Student: The target is bacterial arsenate reductase: MYELIADKMTILYGIKNCDSVKKARLWLDNHEVTYQFHDFRVDGLSPEQLADFIDKAGWENLLNKRSTSWRQLDDQQKTNLNVSKATSLMLDNLTLIKRPVLETGEQLFIGFNTEKYQTLL

The starting nanobody is: QVQLVESGGGLVQAGGSLRLSCAASGSTDSIVFTGWYRQAPGKERELVAAIFTIIDFIYYADSVKGRFTISRDNAKNTVYLQMNSLKPEDTAVYYCAARPQGSRYNYWGQGTQVTVSS

A model of the two together, with the target as the first chain:
């Protein structure tokens, strides 16, 4: 029998050296919230994990159009966006995903927001 | 509960084709993910192709793009993997997986062996 603990695990996704990720980690530590950190550049992100993010939050909320990676895309990659194209872009380059992403139970929080994080307490 | 049965594996010469089938039964009316994984000896299981129904996205691993096609026949509750231009590197046990809406876990088939000879 396989027992899963992940149902109640809080996971913070992001890039370790990103300022907003550091702020989120500090907030979680200060409030004694137990979490696992998932670094996109070290741990990657599976197609299943990204599909779950998109199902919960929508691709438009996840796609980071303010990143250097976005600005480096050519014009054809940026036009006529839909869920399929955005999914492919984010799978090809995880820095196109907004960070941090906080997953807790069935909830997904995009970006660091102290008001939303307060609901964890 | 979902039950998955793979078929269509076998021995084929390089350059040949095989079509794998994954028949699903049980509570299949809310499947949001159906995919094919493969595992070669001594290697990690890898996702080869998948249909993510809710987000309307079909995924292919880079190693199989252009050669493999995943498709679904909803009337038969069956997902297919058409494998063309097969290479010895495609030799593996192929597993079908499916995930119902609201489940954290995939249901898995028993696997079907694909062996590609040079």
């Amino acid at each position: 029998m396989y027992e899963l603990i992940a149902d109640k695990m809080t996971i913070l996704y992001g890039i370790k050296n990103c300022d907003s990720v550091k702020k989120a980690r500090l907030w979680l530590d200060n409030h004694e919230v137990t979490y696992q950190f998932h670094d996109f550049r070290v741990d990657g992100l599976s197609p299943e994990q990204l599909a779950d993010f998109i199902d919960k939050a929508g691709w438009e909320n996840l796609l980071n159009k303010r990143s250097t990676s976005w600005r480096q895309l050519d014009d054809q990659q940026k036009t006529n966006l839909n869920v399929s194209k955005a999914t492919s872009l984010m799978l090809d380059n995880l820095t196109l995903i907004k960070r941090p992403v906080l997953e807790t139970g069935e909830q997904l929080f995009i970006g660091f927001n102290t008001e939303k994080y307060q609901t964890l307490l | 509960q979902v039950q998955l049965v793979e078929s269509g594996g076998g021995l084929v010469q390089a350059g040949g084709s095989l079509r794998l089938s994954c028949a699903a039964s049980g509570s299949t009316d809310s499947i949001v993910f159906t995919g094919w994984y493969r595992q070669a000896p001594g290697k990690e299981r890898e996702l080869v192709a998948a249909i993510f129904t809710i987000i309307d996205f079909i995924y292919y691993a880079d190693s199989v793009k252009g050669r493999f096609t995943i498709s679904r026949d909803n009337a038969k509750n069956t997902v297919y993997l058409q494998m063309n231009s097969l290479k010895p590197e495609d030799t593996a046990v192929y597993y079908c997986a499916a995930r119902p809406q609201g489940s954290r876990y995939n249901y898995w088939g028993q696997g079907t062996q694909v062996t590609v000879s040079s």

Tutor: Every structure and binding effect discussed here is predicted, not measured.

Student: Numbering each chain sequentially, is the design with binder substitutions F57Y and Y59E stronger or weaker than the starting one?

Tutor: Much weaker, by prediction. In CDR2, Phe57 rests against the target's Ser84, Thr87 and Leu91, and Tyr59 against its Pro47 and Leu91. The variant has no reliable binding pose. Added polarity may suit this partly nonpolar patch poorly. The start remains the parent sequence, which only an improvement replaces.

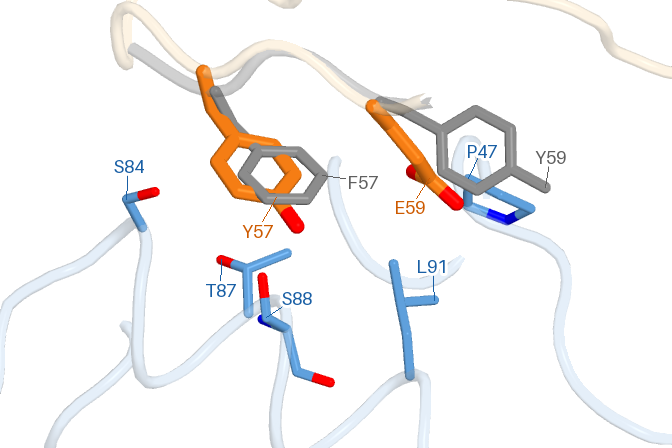
F57Y and Y59E are overlaid on the parent's pose, with old side chains gray, new ones orange, and target Pro47, Ser84, Thr87 and Leu91 blue. In every panel, a dashed line is a polar contact in that particular model; only those that persist from model to model count as bonds in the text.

Student: How do F57L and Y105D compare with the parent sequence?

Tutor: The design probably underperforms it badly. It removes the ring lying on target Ser84, Thr87 and Leu91, along with a CDR3 tyrosine that grazes target Leu4. No convincing complex emerges, and either substitution could be responsible.

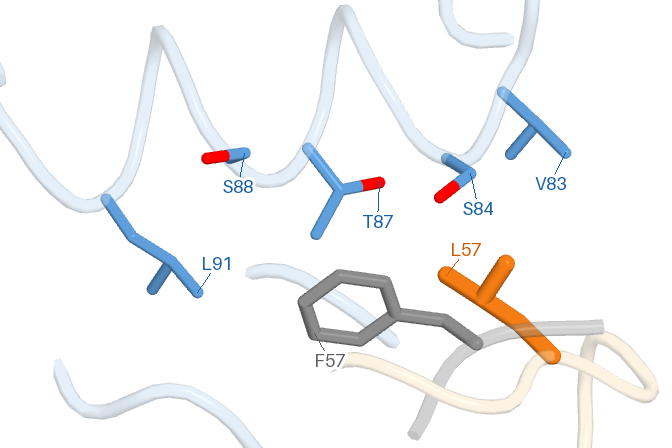
F57L is shown with target Ser84, Thr87 and Leu91.

Student: After F33Y and R104H, how well does it bind?

Tutor: Probably less well than before. CDR1's Phe33 lies against target Glu48, while CDR3's Arg104 just brushes target Ala6. The new side chains cannot be placed reliably, so the cause is unclear.

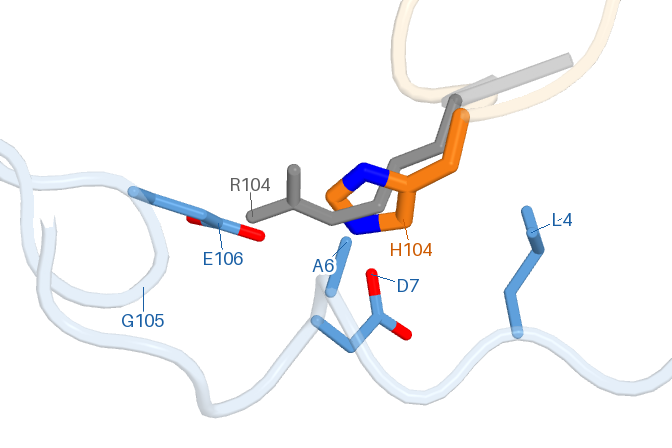
R104H is overlaid on the parent's pose near target Ala6 and Asp7.

Student: Does the design with R99M and Y105A outperform the parent sequence?

Tutor: No, it is predicted to fall far short. These CDR3 residues only skim target Glu48 and Leu4, respectively, yet the variant finds no dependable pose. Such light contacts don't explain so large a loss.

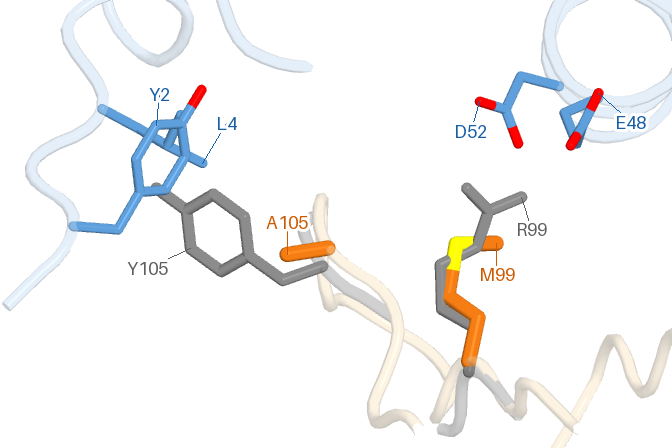
R99M and Y105A are overlaid on the parent's pose near target Leu4 and Glu48.

Student: Are S103R and N106K tolerated without loss of affinity?

Tutor: Yes, and predicted affinity even improves. Neither original CDR3 residue holds a steady contact, nor does Arg103. Lys106, however, forms a backbone-to-backbone hydrogen bond with target Glu3 and a salt bridge with target Glu48. Positive charge plausibly suits this acidic spot, though neither substitution is tested alone. Both carry forward.

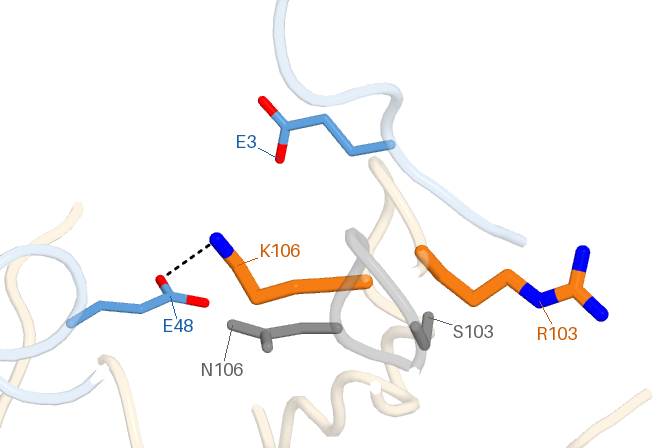
N106K and S103R are shown with target Glu3 and Glu48.

Student: What do Y59M and Y105R do to complex formation?

Tutor: It is predicted to be strongly disfavoured. Tyr59 covers target Pro47 and Leu91, and Tyr105 now leans on target Leu4. The variant's placement is uncertain, but flexible chains may replace those broad rings poorly.

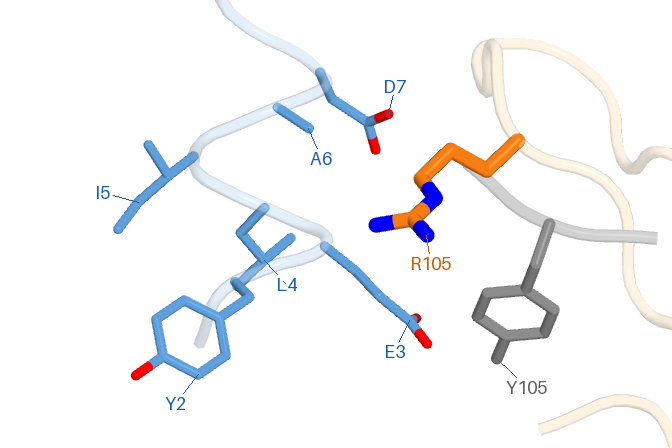
Y105R is shown beside target residues Tyr2 through Asp7.

Student: Do V32I and Q101H make a stronger or weaker binder?

Tutor: Stronger, in the prediction. Position 32 in CDR1 has no steady contact before or after, and His101 in CDR3 gives up glutamine's faint touch on target Asp55. Elsewhere, binder Arg99 gains a salt bridge with target Asp52, so the benefit may be indirect. Both substitutions join the parent sequence.

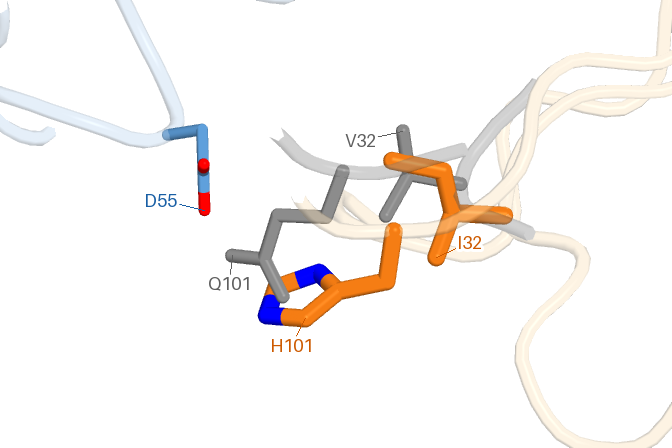
Q101H and V32I are shown with target Asp55.

Student: How do F57L and Y59G fare against that parent?

Tutor: The design probably underperforms it by a wide margin. Both rings over the target's Pro47, Ser84, Thr87 and Leu91 disappear, leaving no trustworthy pose. Leucine offers less surface and glycine no side chain, which may leave the patch uncovered.

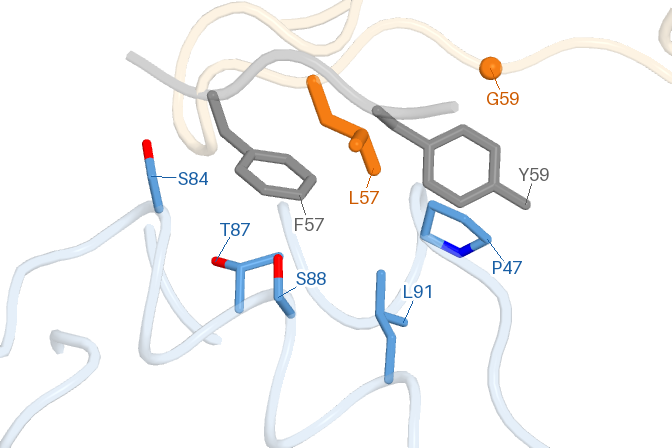
F57L and Y59G are shown with target Pro47, Ser84, Thr87 and Leu91.

Student: How well does it bind after F52Q and R104N?

Tutor: Probably far less well. CDR2's Phe52 sits on target Pro47, Glu48 and Ala51, while Arg104 contacts target Ile5 and hydrogen-bonds to the backbone of target Gly105. The new contacts are uncertain; losing either nonpolar packing or arginine's reach could hurt.

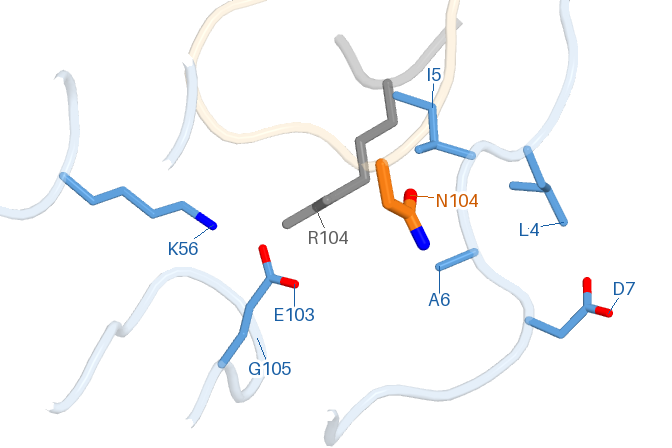
R104N is shown with target Ile5, Asp7 and Gly105.

Student: Does the design with I55V and Y105R outperform the parent sequence?

Tutor: No, it is expected to do much worse. CDR2's Ile55 touches the target's Ala51, Ile54 and Asp55, whereas the shorter valine reaches only Ile54. Tyr105 now lies against target Tyr2, but arginine there finds no lasting partner. Either loss of packing may contribute.

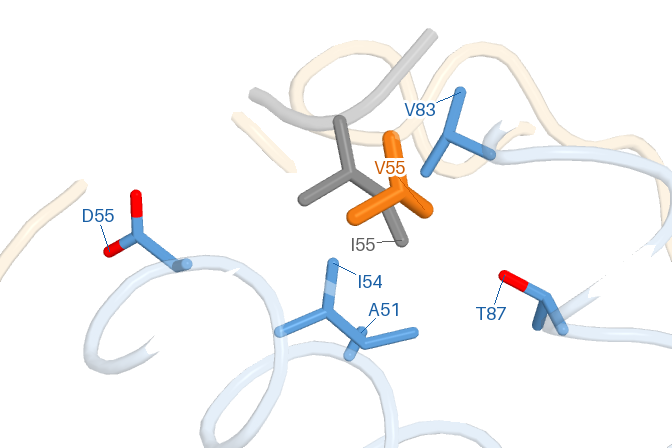
I55V is shown with target Ala51, Ile54 and Asp55.

Student: Are F52Y and F57Y tolerated?

Tutor: No, predicted affinity drops sharply. Phe52 meets target Pro47, Glu48 and Ala51, and Phe57 meets target Ser84, Thr87 and Leu91. Each gains just a hydroxyl, which may crowd the interface or be buried without a partner, but there is no reliable pose to confirm that.

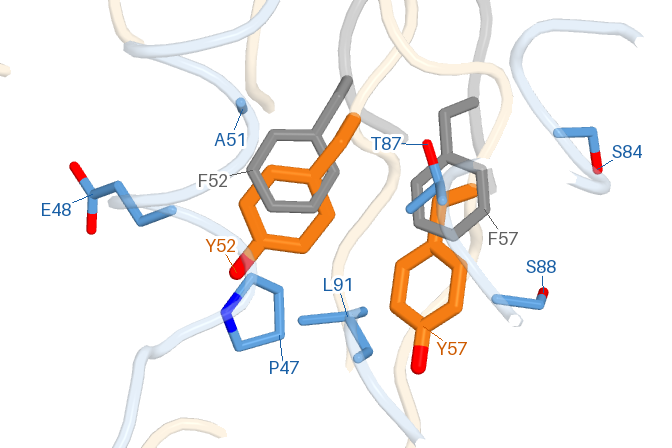
F52Y and F57Y are shown with target Pro47, Ala51, Thr87 and Leu91.

Student: What is expected of complex formation with F57L and Y105T?

Tutor: It is predicted to be disfavoured. Leu57 keeps target Ser84 and Thr87 but loses Leu91, and Thr105 trades packing on target Tyr2 for a glancing contact with Asp7. The binder shifts: its Phe33 meets target Glu48, its Arg103 and Arg104 engage target Asp7, and its Ile54 leaves target Asp55. The gains apparently don't repay the lost packing.

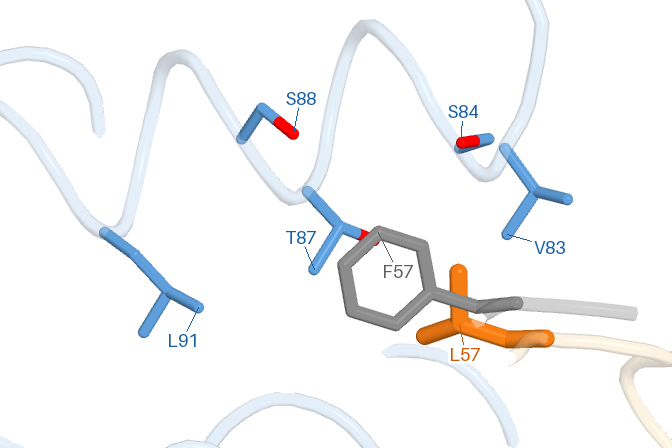
F57L is shown beside target Ser84, Thr87 and Leu91.

Student: Is the design with F57W alone stronger or weaker?

Tutor: Neither; it is predicted to be about on par. Tryptophan keeps phenylalanine's contacts, reaches target Pro47 and hydrogen-bonds to target Ser88. The extra contacts bring no clear benefit, so Phe57 stays.

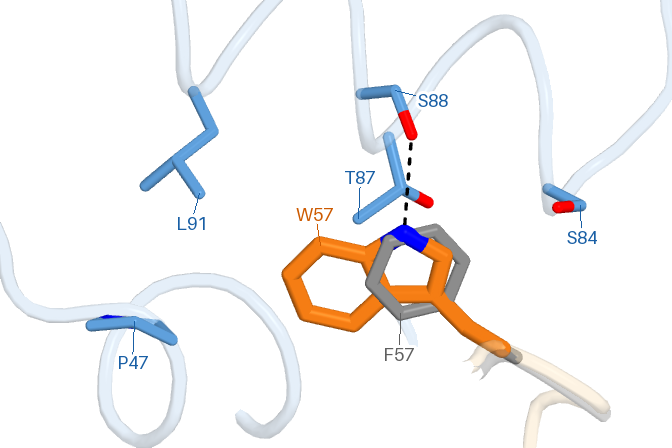
F57W is shown with target Pro47, Ser88 and Leu91.

Student: How do I55T and K106R compare with the parent sequence?

Tutor: The design probably outperforms it. Thr55 contacts the target's Val83 instead of its Ala51, Ile54 and Asp55. Arg106 keeps lysine's interactions, adding a salt bridge to target Glu3 and packing against Ile5; its broad charged group may span the glutamates better. Binder Ile32 gains target Asp52 and Asp55, and Phe33 gains target Pro47, while Phe52 loses target Glu48 and Tyr59 loses target Leu91. The credit can't be divided, and both substitutions are kept.

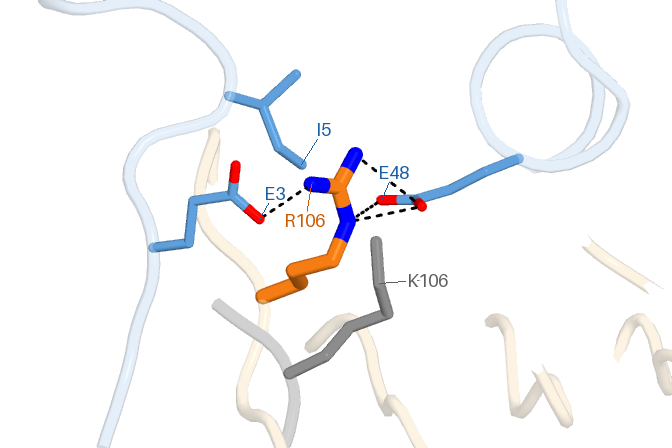
K106R is shown with target Glu3, Ile5 and Glu48.

Student: After F57W in this new parent, how well does it bind?

Tutor: Probably less well than before. Phe57 now touches target Ser84, Thr87, Ser88 and Leu91. Tryptophan loses Ser88, and binder Arg104 loses its hydrogen bond to the backbone of target Asp7. Whether the larger ring fits seems to depend on the surrounding sequence.

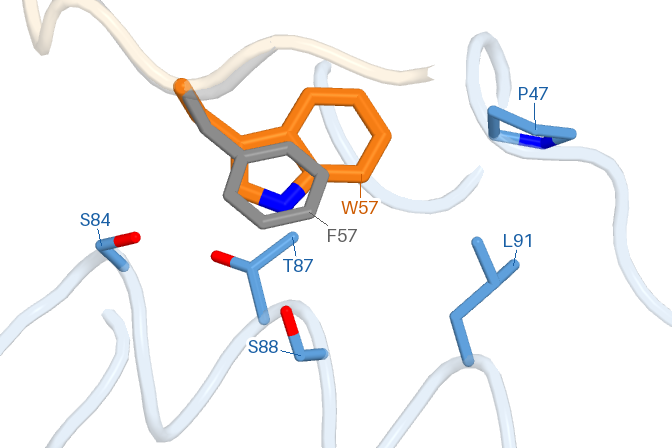
F57W is shown beside target Ser84, Thr87, Ser88 and Leu91.

Student: Does the I32V reversion outperform the parent sequence?

Tutor: No, they are predicted to perform alike. Valine keeps target Asp55 but loses Asp52, while binder Arg104 exchanges its bond to target Asp7 for contact with target Glu106. The extra methyl group seems to matter little here. Ile32 stays.

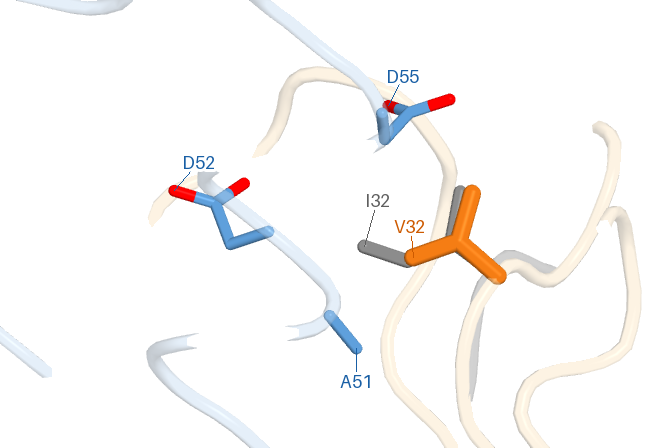
I32V is shown with target Ala51, Asp52 and Asp55.

Student: Is R99L tolerated without loss of affinity?

Tutor: Yes, and computed affinity even improves. Arg99 forms salt bridges with target Glu48 and Asp52 and touches Ile5, but sits near the target's like-charged Lys56. Leucine simply rests against Glu48. Binder Arg103 now bridges to target Glu48 instead of Glu106, and contacts Ile5 and Asp52. Hydrogen bonds from binder Tyr37 to target Glu48 and binder Arg104 to target Asp7 are lost. Leucine may relieve repulsion while letting Arg103 supply the charge, and it is kept.

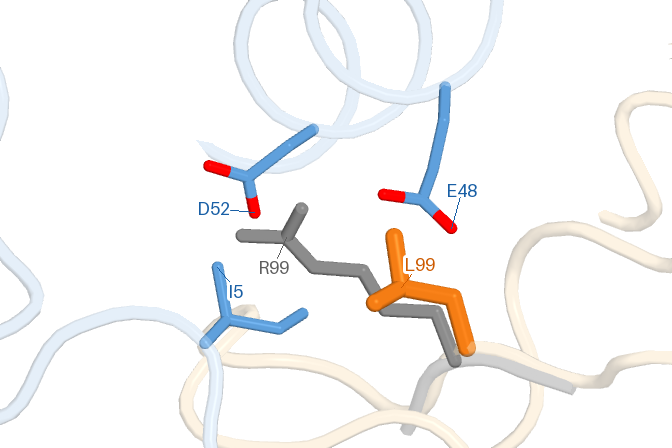
R99L is shown with target Ile5, Glu48 and Asp52.

Student: Which design is best overall?

Tutor: The one carrying V32I, I55T, R99L, Q101H, S103R and N106R, with a confidently modelled interface and far better predicted binding than the start: QVQLVESGGGLVQAGGSLRLSCAASGSTDSIIFTGWYRQAPGKERELVAAIFTITDFIYYADSVKGRFTISRDNAKNTVYLQMNSLKPEDTAVYYCAALPHGRRYRYWGQGTQVTVSS

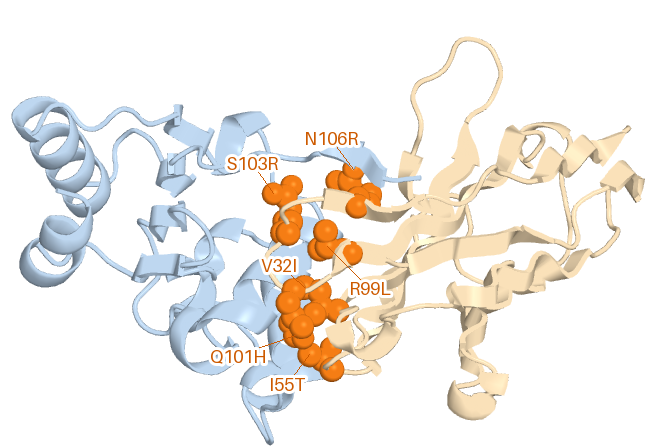
The final complex shows the target in pale blue and the binder in pale orange, with side chains that differ from the start as orange spheres.

Student: What does this target want from a binder?

Tutor: The predictions favour aromatic rings against its helices: binder Phe33, Phe52 and Tyr59 around target Pro47, and Phe57 on target Ser84, Thr87, Ser88 and Leu91. In CDR3, they favour Arg106 between target Glu3 and Glu48, Arg103 at Glu48, and leucine over arginine at 99, near target Lys56. Binder Tyr105 covers target Tyr2 and Leu4, while binder Arg104, Arg106 and Trp108 pair backbones with the target's N-terminal stretch. Position 32 accepts valine or isoleucine.

They disfavour designs that shrink or add polarity to the rings at 52, 57 and 59, or replace Arg104 or Tyr105, although that evidence comes from paired substitutions. Enlarging position 57 to tryptophan offers no predicted gain.